User: The target is the tail assembly chaperone from Sphingomonadales.

Target sequence: MDLDPQKVLLAAFPLDDVIAALDDWWAKEKEDAALPDDPPAQPDIMKPEVEIDSHRAVRALITLQEVVKIEIPESVIKEGGYDDFDEMKAHLVPQVKALFDKERDKQEKQHA

Starting nanobody: EVQLVESGGGLVQAGGSLRLSCVASGIFSSSSFLAWYRQPPGNERDWVATILTDKEYDADSVKGRFTVSRDNAKNTLYLQMNSLEPEDTATYYCWDLSRDIWGQGTLVTVSS

Computed backbone of the complex, before any changes:
């Protein structure tokens, strides 16, 4: 496993790996939410299938940090969390990309 | 070899409306992850809105005033901006996160 942050920060943003990691994380979170062993009831048509509170969303940052090799502050998570996983991706992925680019630019300047 | 070209910027009075377009030279898929960002003069680029699949997600600062949409048949992403305020003055960028490409930007100036 390559854990050299400088090597990762000289590369392009790994968008495909980020999306895959979030999809995998979400699949596991849905399994964990079902741990009481109740079969899931059909959700009400007027409610999203699964909400993602901010505590749950913060756990995704651990997975994302392994992919992007930068520290992601908890403050990127929307206050109050998300109504569904698509909202989480739509909000979170662009911000992680922005952090990645800023850290890459900072590292390049510091190693000139 | 996909390029993004934003257009529709210009000078508008506060309270006015403007519609921006972002045309891709390639074909958007339904899985494209598309976003609008803006860069106020002298400041960093800020997220405005993301469209994923057919759902829009807006930053709090523009929620209720801006609407993002896309027309996949025309490979075009739109940003409808209503109730414009001087604080909305910025260069607006379209971003295809799936390909990690930006457009060249279009300037919006909102006068009081």

Reply: All structures and binding outcomes here are computed predictions, not experimental measurements.

User: What is the verdict on the nanobody mutations F33->Q + S98->I?

Reply: Neutral, by prediction. F33 rests against target I19, V93 and P94, whereas Q33 makes no stable contact. Position 98 only grazes target L15 either way. New contacts, including a hydrogen bond from binder W102 to target D101, may offset the lost ring.

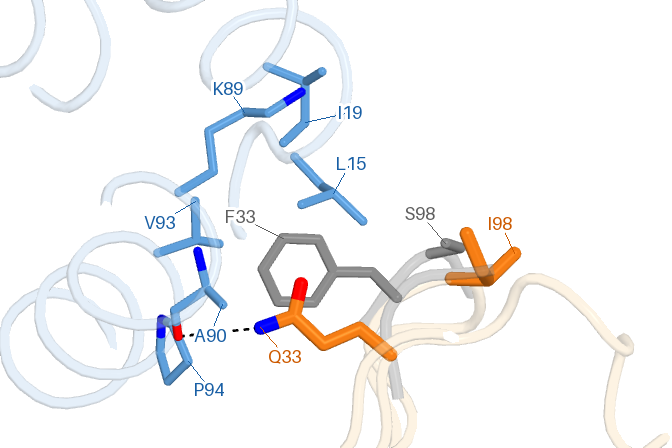
F33->Q + S98->I, with old side chains gray, new ones orange, and target residues including L15, I19, V93 and P94 blue. In every panel, a dashed line is a polar contact in that particular model; the discussion ignores those that don't recur across predictions.

User: Would F33->G + W95->H bind more weakly or more strongly than the reference, the best design so far?

Reply: More weakly, the prediction suggests. This candidate removes both F33's hydrophobic contacts and the tryptophan lying against target K97. It has no reliable pose, so its new contacts are unknown.

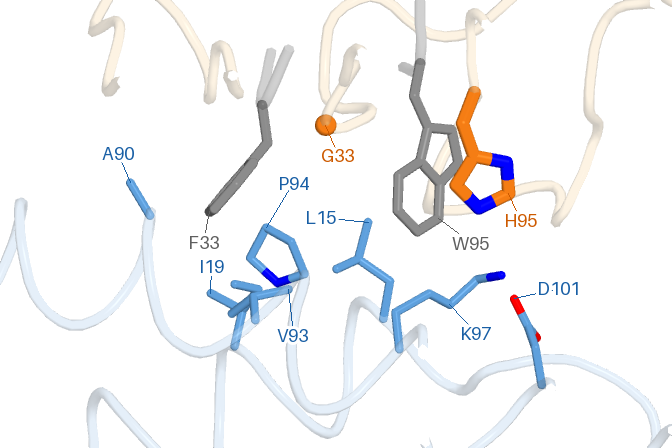
F33->G + W95->H near target I19, V93, P94 and K97.

User: Tell me whether Y57->D + S98->G affects binding.

Reply: It seems to: predicted binding weakens. Y57 lies against target D86, E87 and A90, while S98 hardly participates. The new pose is uncertain, but an aspartate could be repelled by those acidic residues.

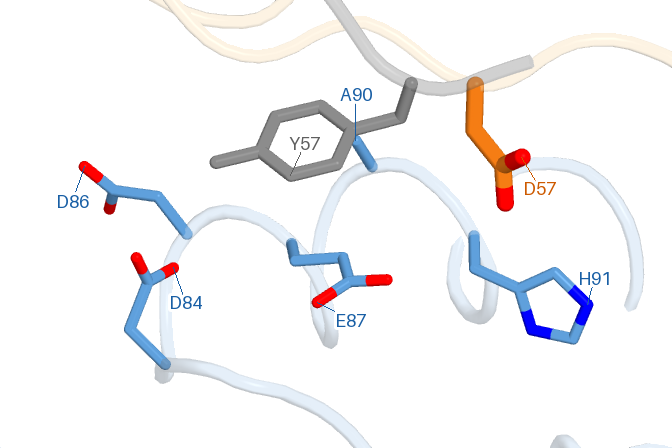
Y57->D near target D86, E87 and A90.

User: Is binding enhanced by T50->I + S98->I?

Reply: No, it is predicted to diminish, and no dependable pose emerges. T50 touches target A90 and hydrogen-bonds to its backbone. Isoleucine lacks threonine's hydroxyl, a plausible cause given that S98->I also appears in a neutral candidate.

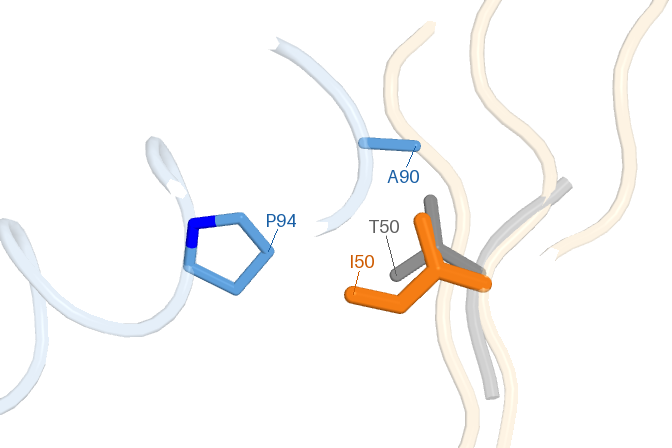
T50->I laid onto the reference pose, beside target A90 and P94.

User: How does Y57->M + L97->I affect the thermodynamic favourability of binding?

Reply: It is essentially unaffected in the model. M57 keeps the tyrosine's contacts with target E87 and A90, trading D86 for K78 and H91. Position 97 shifts from target V93 and P94 to L15, and binder D100 loses its salt bridge to target K97. Gains and losses may cancel.

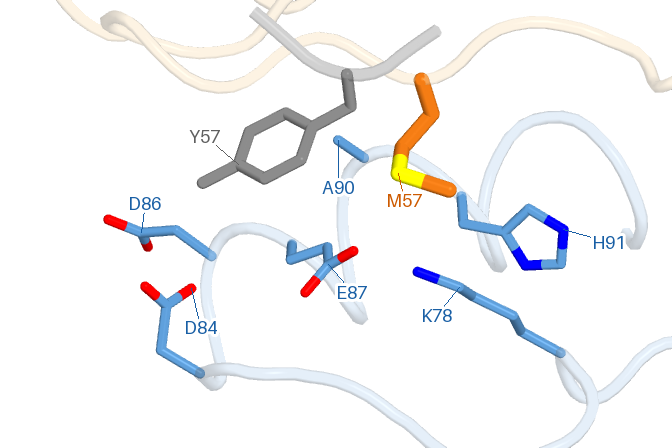
Y57->M near target K78, E87, A90 and H91.

User: Would T50->M + Y57->R strengthen the binder's grip?

Reply: No, the predicted grip weakens, with no trustworthy placement. The candidate gives up both the threonine bonded to target A90 and the ring against target D86, E87 and A90. Either loss could matter.

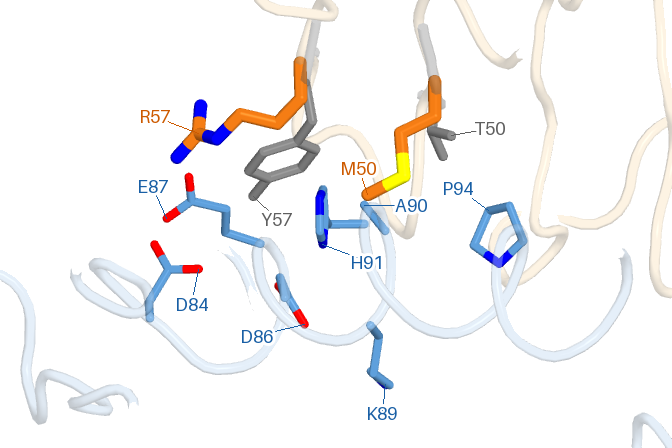
T50->M + Y57->R laid onto the reference pose, near target D86, E87, A90 and P94.

User: Verdict on L52->M + S98->I?

Reply: Detrimental, as predicted binding goes. L52 sits against target D86 and K89. Flexible methionine may fill that space less well, but the pose is too uncertain to tell.

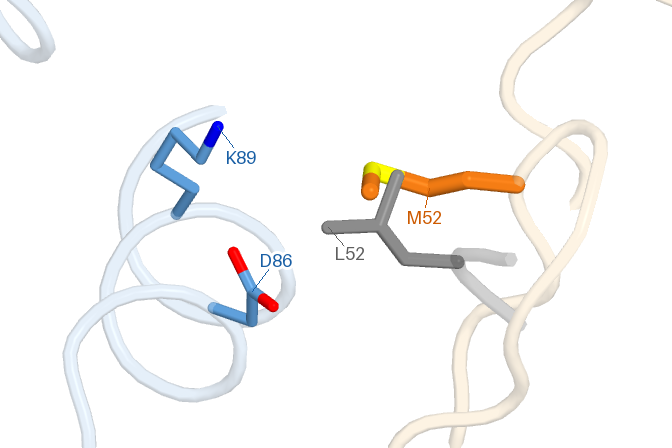
L52->M beside target D86 and K89.

User: Would F33->M + L52->Y bind more weakly or more strongly than the reference?

Reply: More strongly, by prediction, so it becomes the reference. In CDR1, position 33 exchanges target I19 and V93 for K89 and A90, keeping P94. In CDR2, position 52 keeps target D86 and trades K89 for A90. Together they may fit this helix face better, though neither is tested alone.

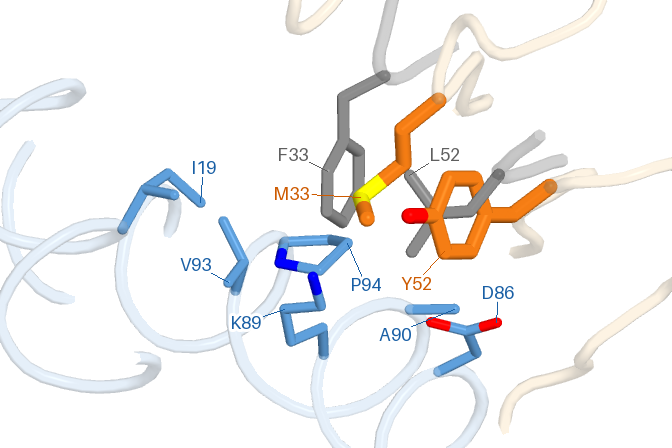
F33->M + L52->Y near target D86, K89, A90 and P94.

User: Does T53->K + S98->D affect binding?

Reply: It seems to: predicted binding improves, and both mutations join the reference. T53 has no lasting contact, whereas K53 lies against target D86 and forms a salt bridge. Neither serine nor aspartate at 98 holds a contact, so the charge pair is the likelier explanation, although it is not isolated.

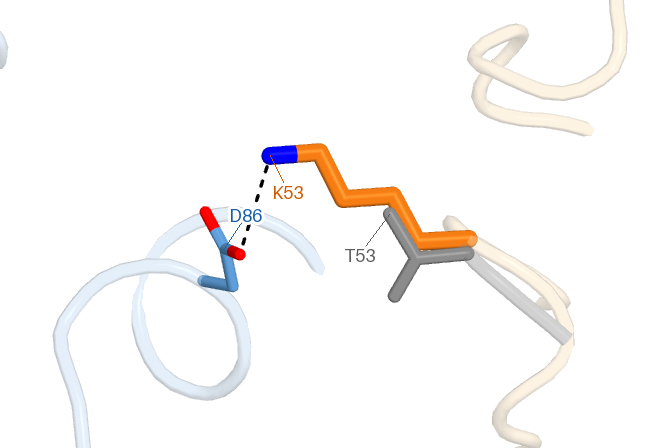
T53->K beside target D86.

User: Is binding enhanced by M33->D + T50->Y?

Reply: No, it is predicted to fall sharply, leaving no credible pose. In the reference, M33 touches target K89, A90, V93 and P94, and T50 bonds to the A90 backbone. Burying a charge there while crowding in a large ring is probably costly.

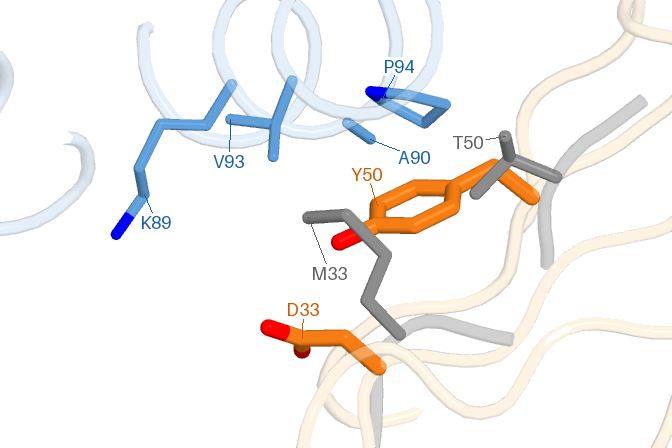
M33->D + T50->Y near target K89, A90, V93 and P94.

User: What does T50->I + Y57->N do to the favourability of binding?

Reply: It goes down steeply in the prediction. The new contacts cannot be assigned, but losing T50's hydroxyl and Y57's broad ring plausibly loosens the hold around target E87 and A90.

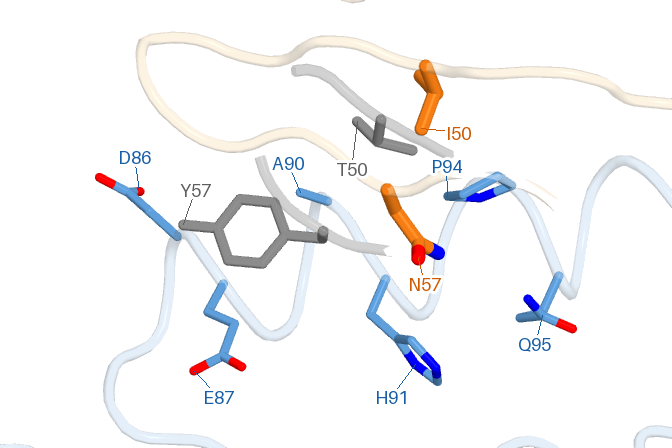
T50->I + Y57->N near target E87, A90 and P94.

User: Would Y52->G + L97->A strengthen the grip?

Reply: No, the modelled grip weakens. Glycine loses Y52's contacts with target D86 and A90, and alanine only brushes target L15, where L97 sits snugly. Binder M33 and K53 also lose some packing. The smaller residues probably leave gaps.

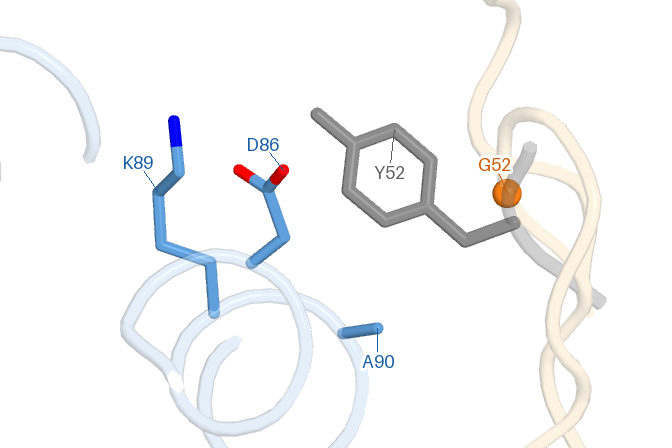
Y52->G near target D86, K89 and A90.

User: Verdict on M33->I + K53->H?

Reply: Neutral, as modelled. I33 retains only target A90, H53 loses the bridge to target D86, and binder T50 loses its hydrogen bond. Gains elsewhere, including a bridge from binder E44 to target K109, may compensate, but the contacts do not fully explain the tie.

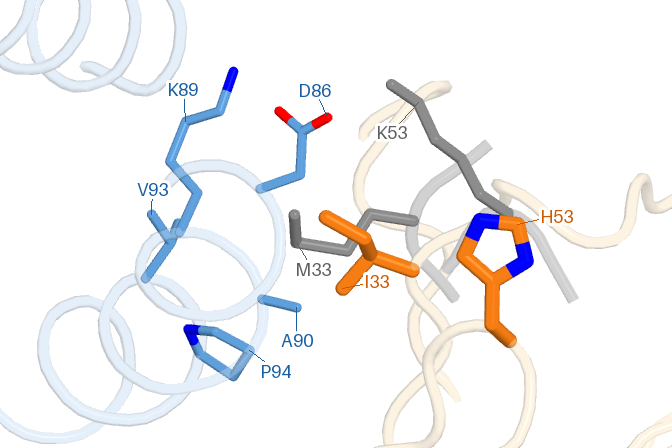
M33->I + K53->H near target D86, K89, A90 and P94.

User: Would M33->E + T50->Y bind more weakly or more strongly than the reference?

Reply: Far more weakly, the model suggests, and without a settled pose. Again an acid replaces methionine by target V93 and P94, and a bulky ring replaces threonine at target A90. Both could be poor fits.

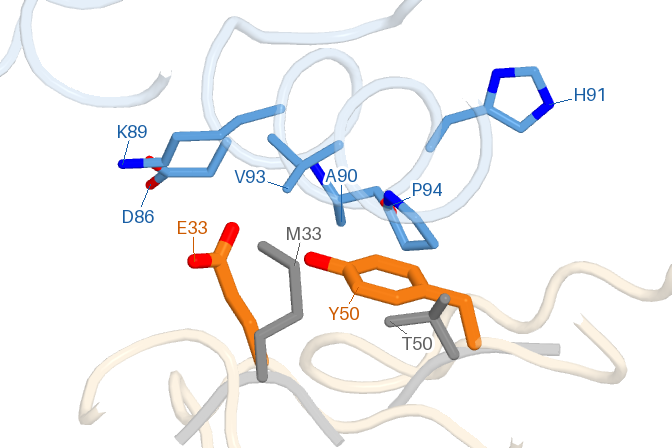
M33->E + T50->Y near target K89, A90, V93 and P94.

User: Tell me whether M33->E + W95->E affects binding.

Reply: It seems to: computed binding weakens. E33 only skims the patch that M33 covers. E95 gains a salt bridge to target K97, but loses tryptophan's contacts with target L15 and P94 and sits near the like-charged D101. The bridge apparently cannot repay these costs.

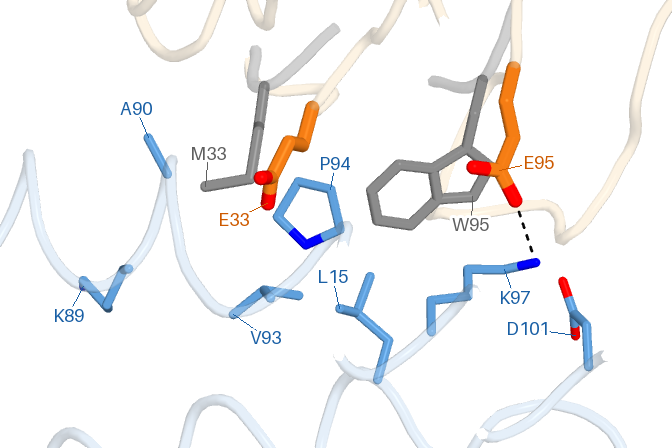
M33->E + W95->E near target L15, P94, K97 and D101.

User: Is binding enhanced by Y52->W + L97->M?

Reply: No, it is predicted to be essentially unaltered. W52 keeps target D86 and swaps A90 for K89, while M97 meets target L15 as leucine does. Similar chemistry seems to serve equally well.

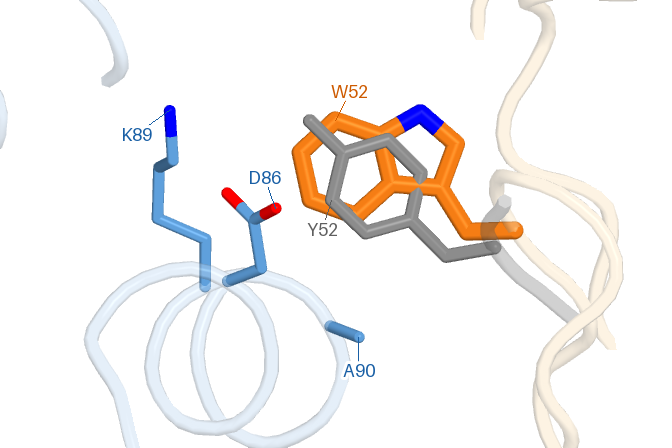
Y52->W near target D86, K89 and A90.

User: How is the favourability of binding affected by Y52->F + K53->R?

Reply: It goes down in the model. F52 keeps target A90 but loses D86. R53 preserves the salt bridge to target D86 without lysine's packing, and lies near the positive target K89. Either the missing hydroxyl or the bulkier charged group could be responsible.

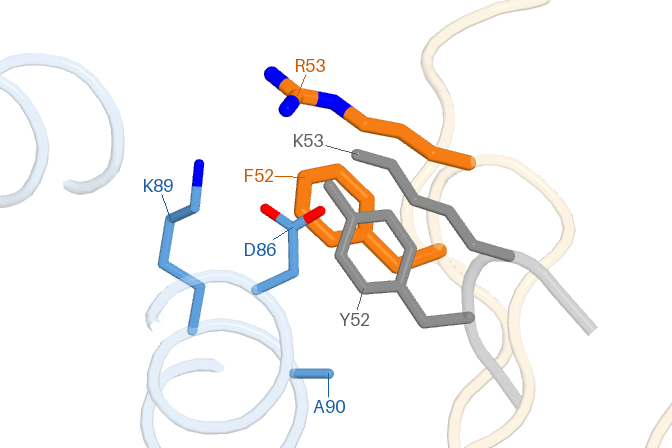
Y52->F + K53->R near target D86, K89 and A90.

User: Would Y57->I + W95->M strengthen the grip?

Reply: Yes, predicted binding strengthens greatly, making this the reference. I57 keeps target E87 and A90 and adds H91. In CDR3, M95 keeps target K97 but gives up L15 and P94, while framework D46 gains a salt bridge to target K102. Slimmer hydrophobic side chains may let the nanobody seat better, though the contacts hardly explain so large a gain.

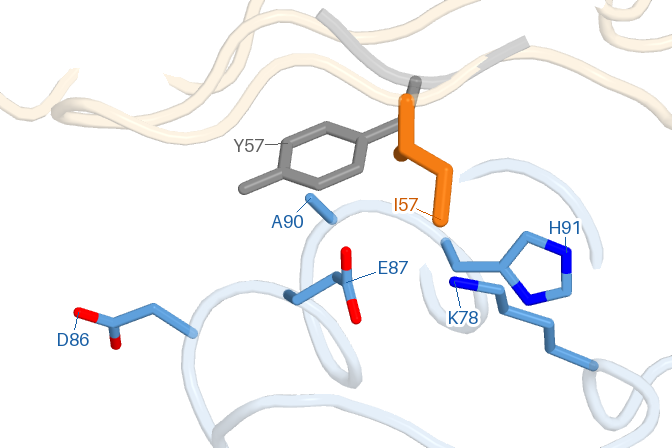
Y57->I near target E87, A90 and H91.

User: Which design is best overall?

Reply: The one carrying F33->M + L52->Y + T53->K + Y57->I + W95->M + S98->D, which is predicted to bind far better than the start.

Its sequence: EVQLVESGGGLVQAGGSLRLSCVASGIFSSSSMLAWYRQPPGNERDWVATIYKDKEIDADSVKGRFTVSRDNAKNTLYLQMNSLEPEDTATYYCMDLDRDIWGQGTLVTVSS

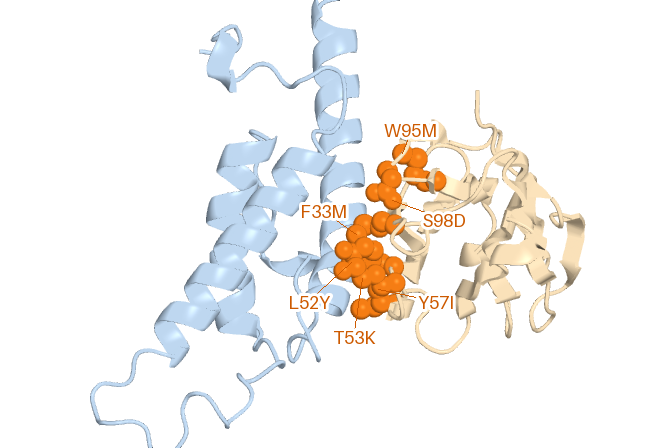
The whole final complex, with the target pale blue, the binder pale orange and the mutated side chains as orange spheres.

User: What does this target want from a binder?

Reply: The predictions favour hydrophobic cover along the target helix around A90, V93 and P94, with complementary charges at either end. On the binder, that means methionine at 33 and 95, isoleucine at 57, tyrosine or tryptophan at 52, and a leucine-sized side chain at 97 to reach target L15. Binder T50 and Y37 hydrogen-bond to the target backbone at A90 and P94, with binder W47 packed alongside. Binder K53 and K55 pair with target D86 and D84, and binder D46 with target K102, although one candidate loses the K53 bridge without a net cost.

The predictions disfavour larger replacements for T50, acids at 33, small polar or charged residues at 57, histidine or glutamate at 95, and trimming 33, 52 or 97 to very small residues. Because the mutations come in pairs, these preferences for single positions remain inferences.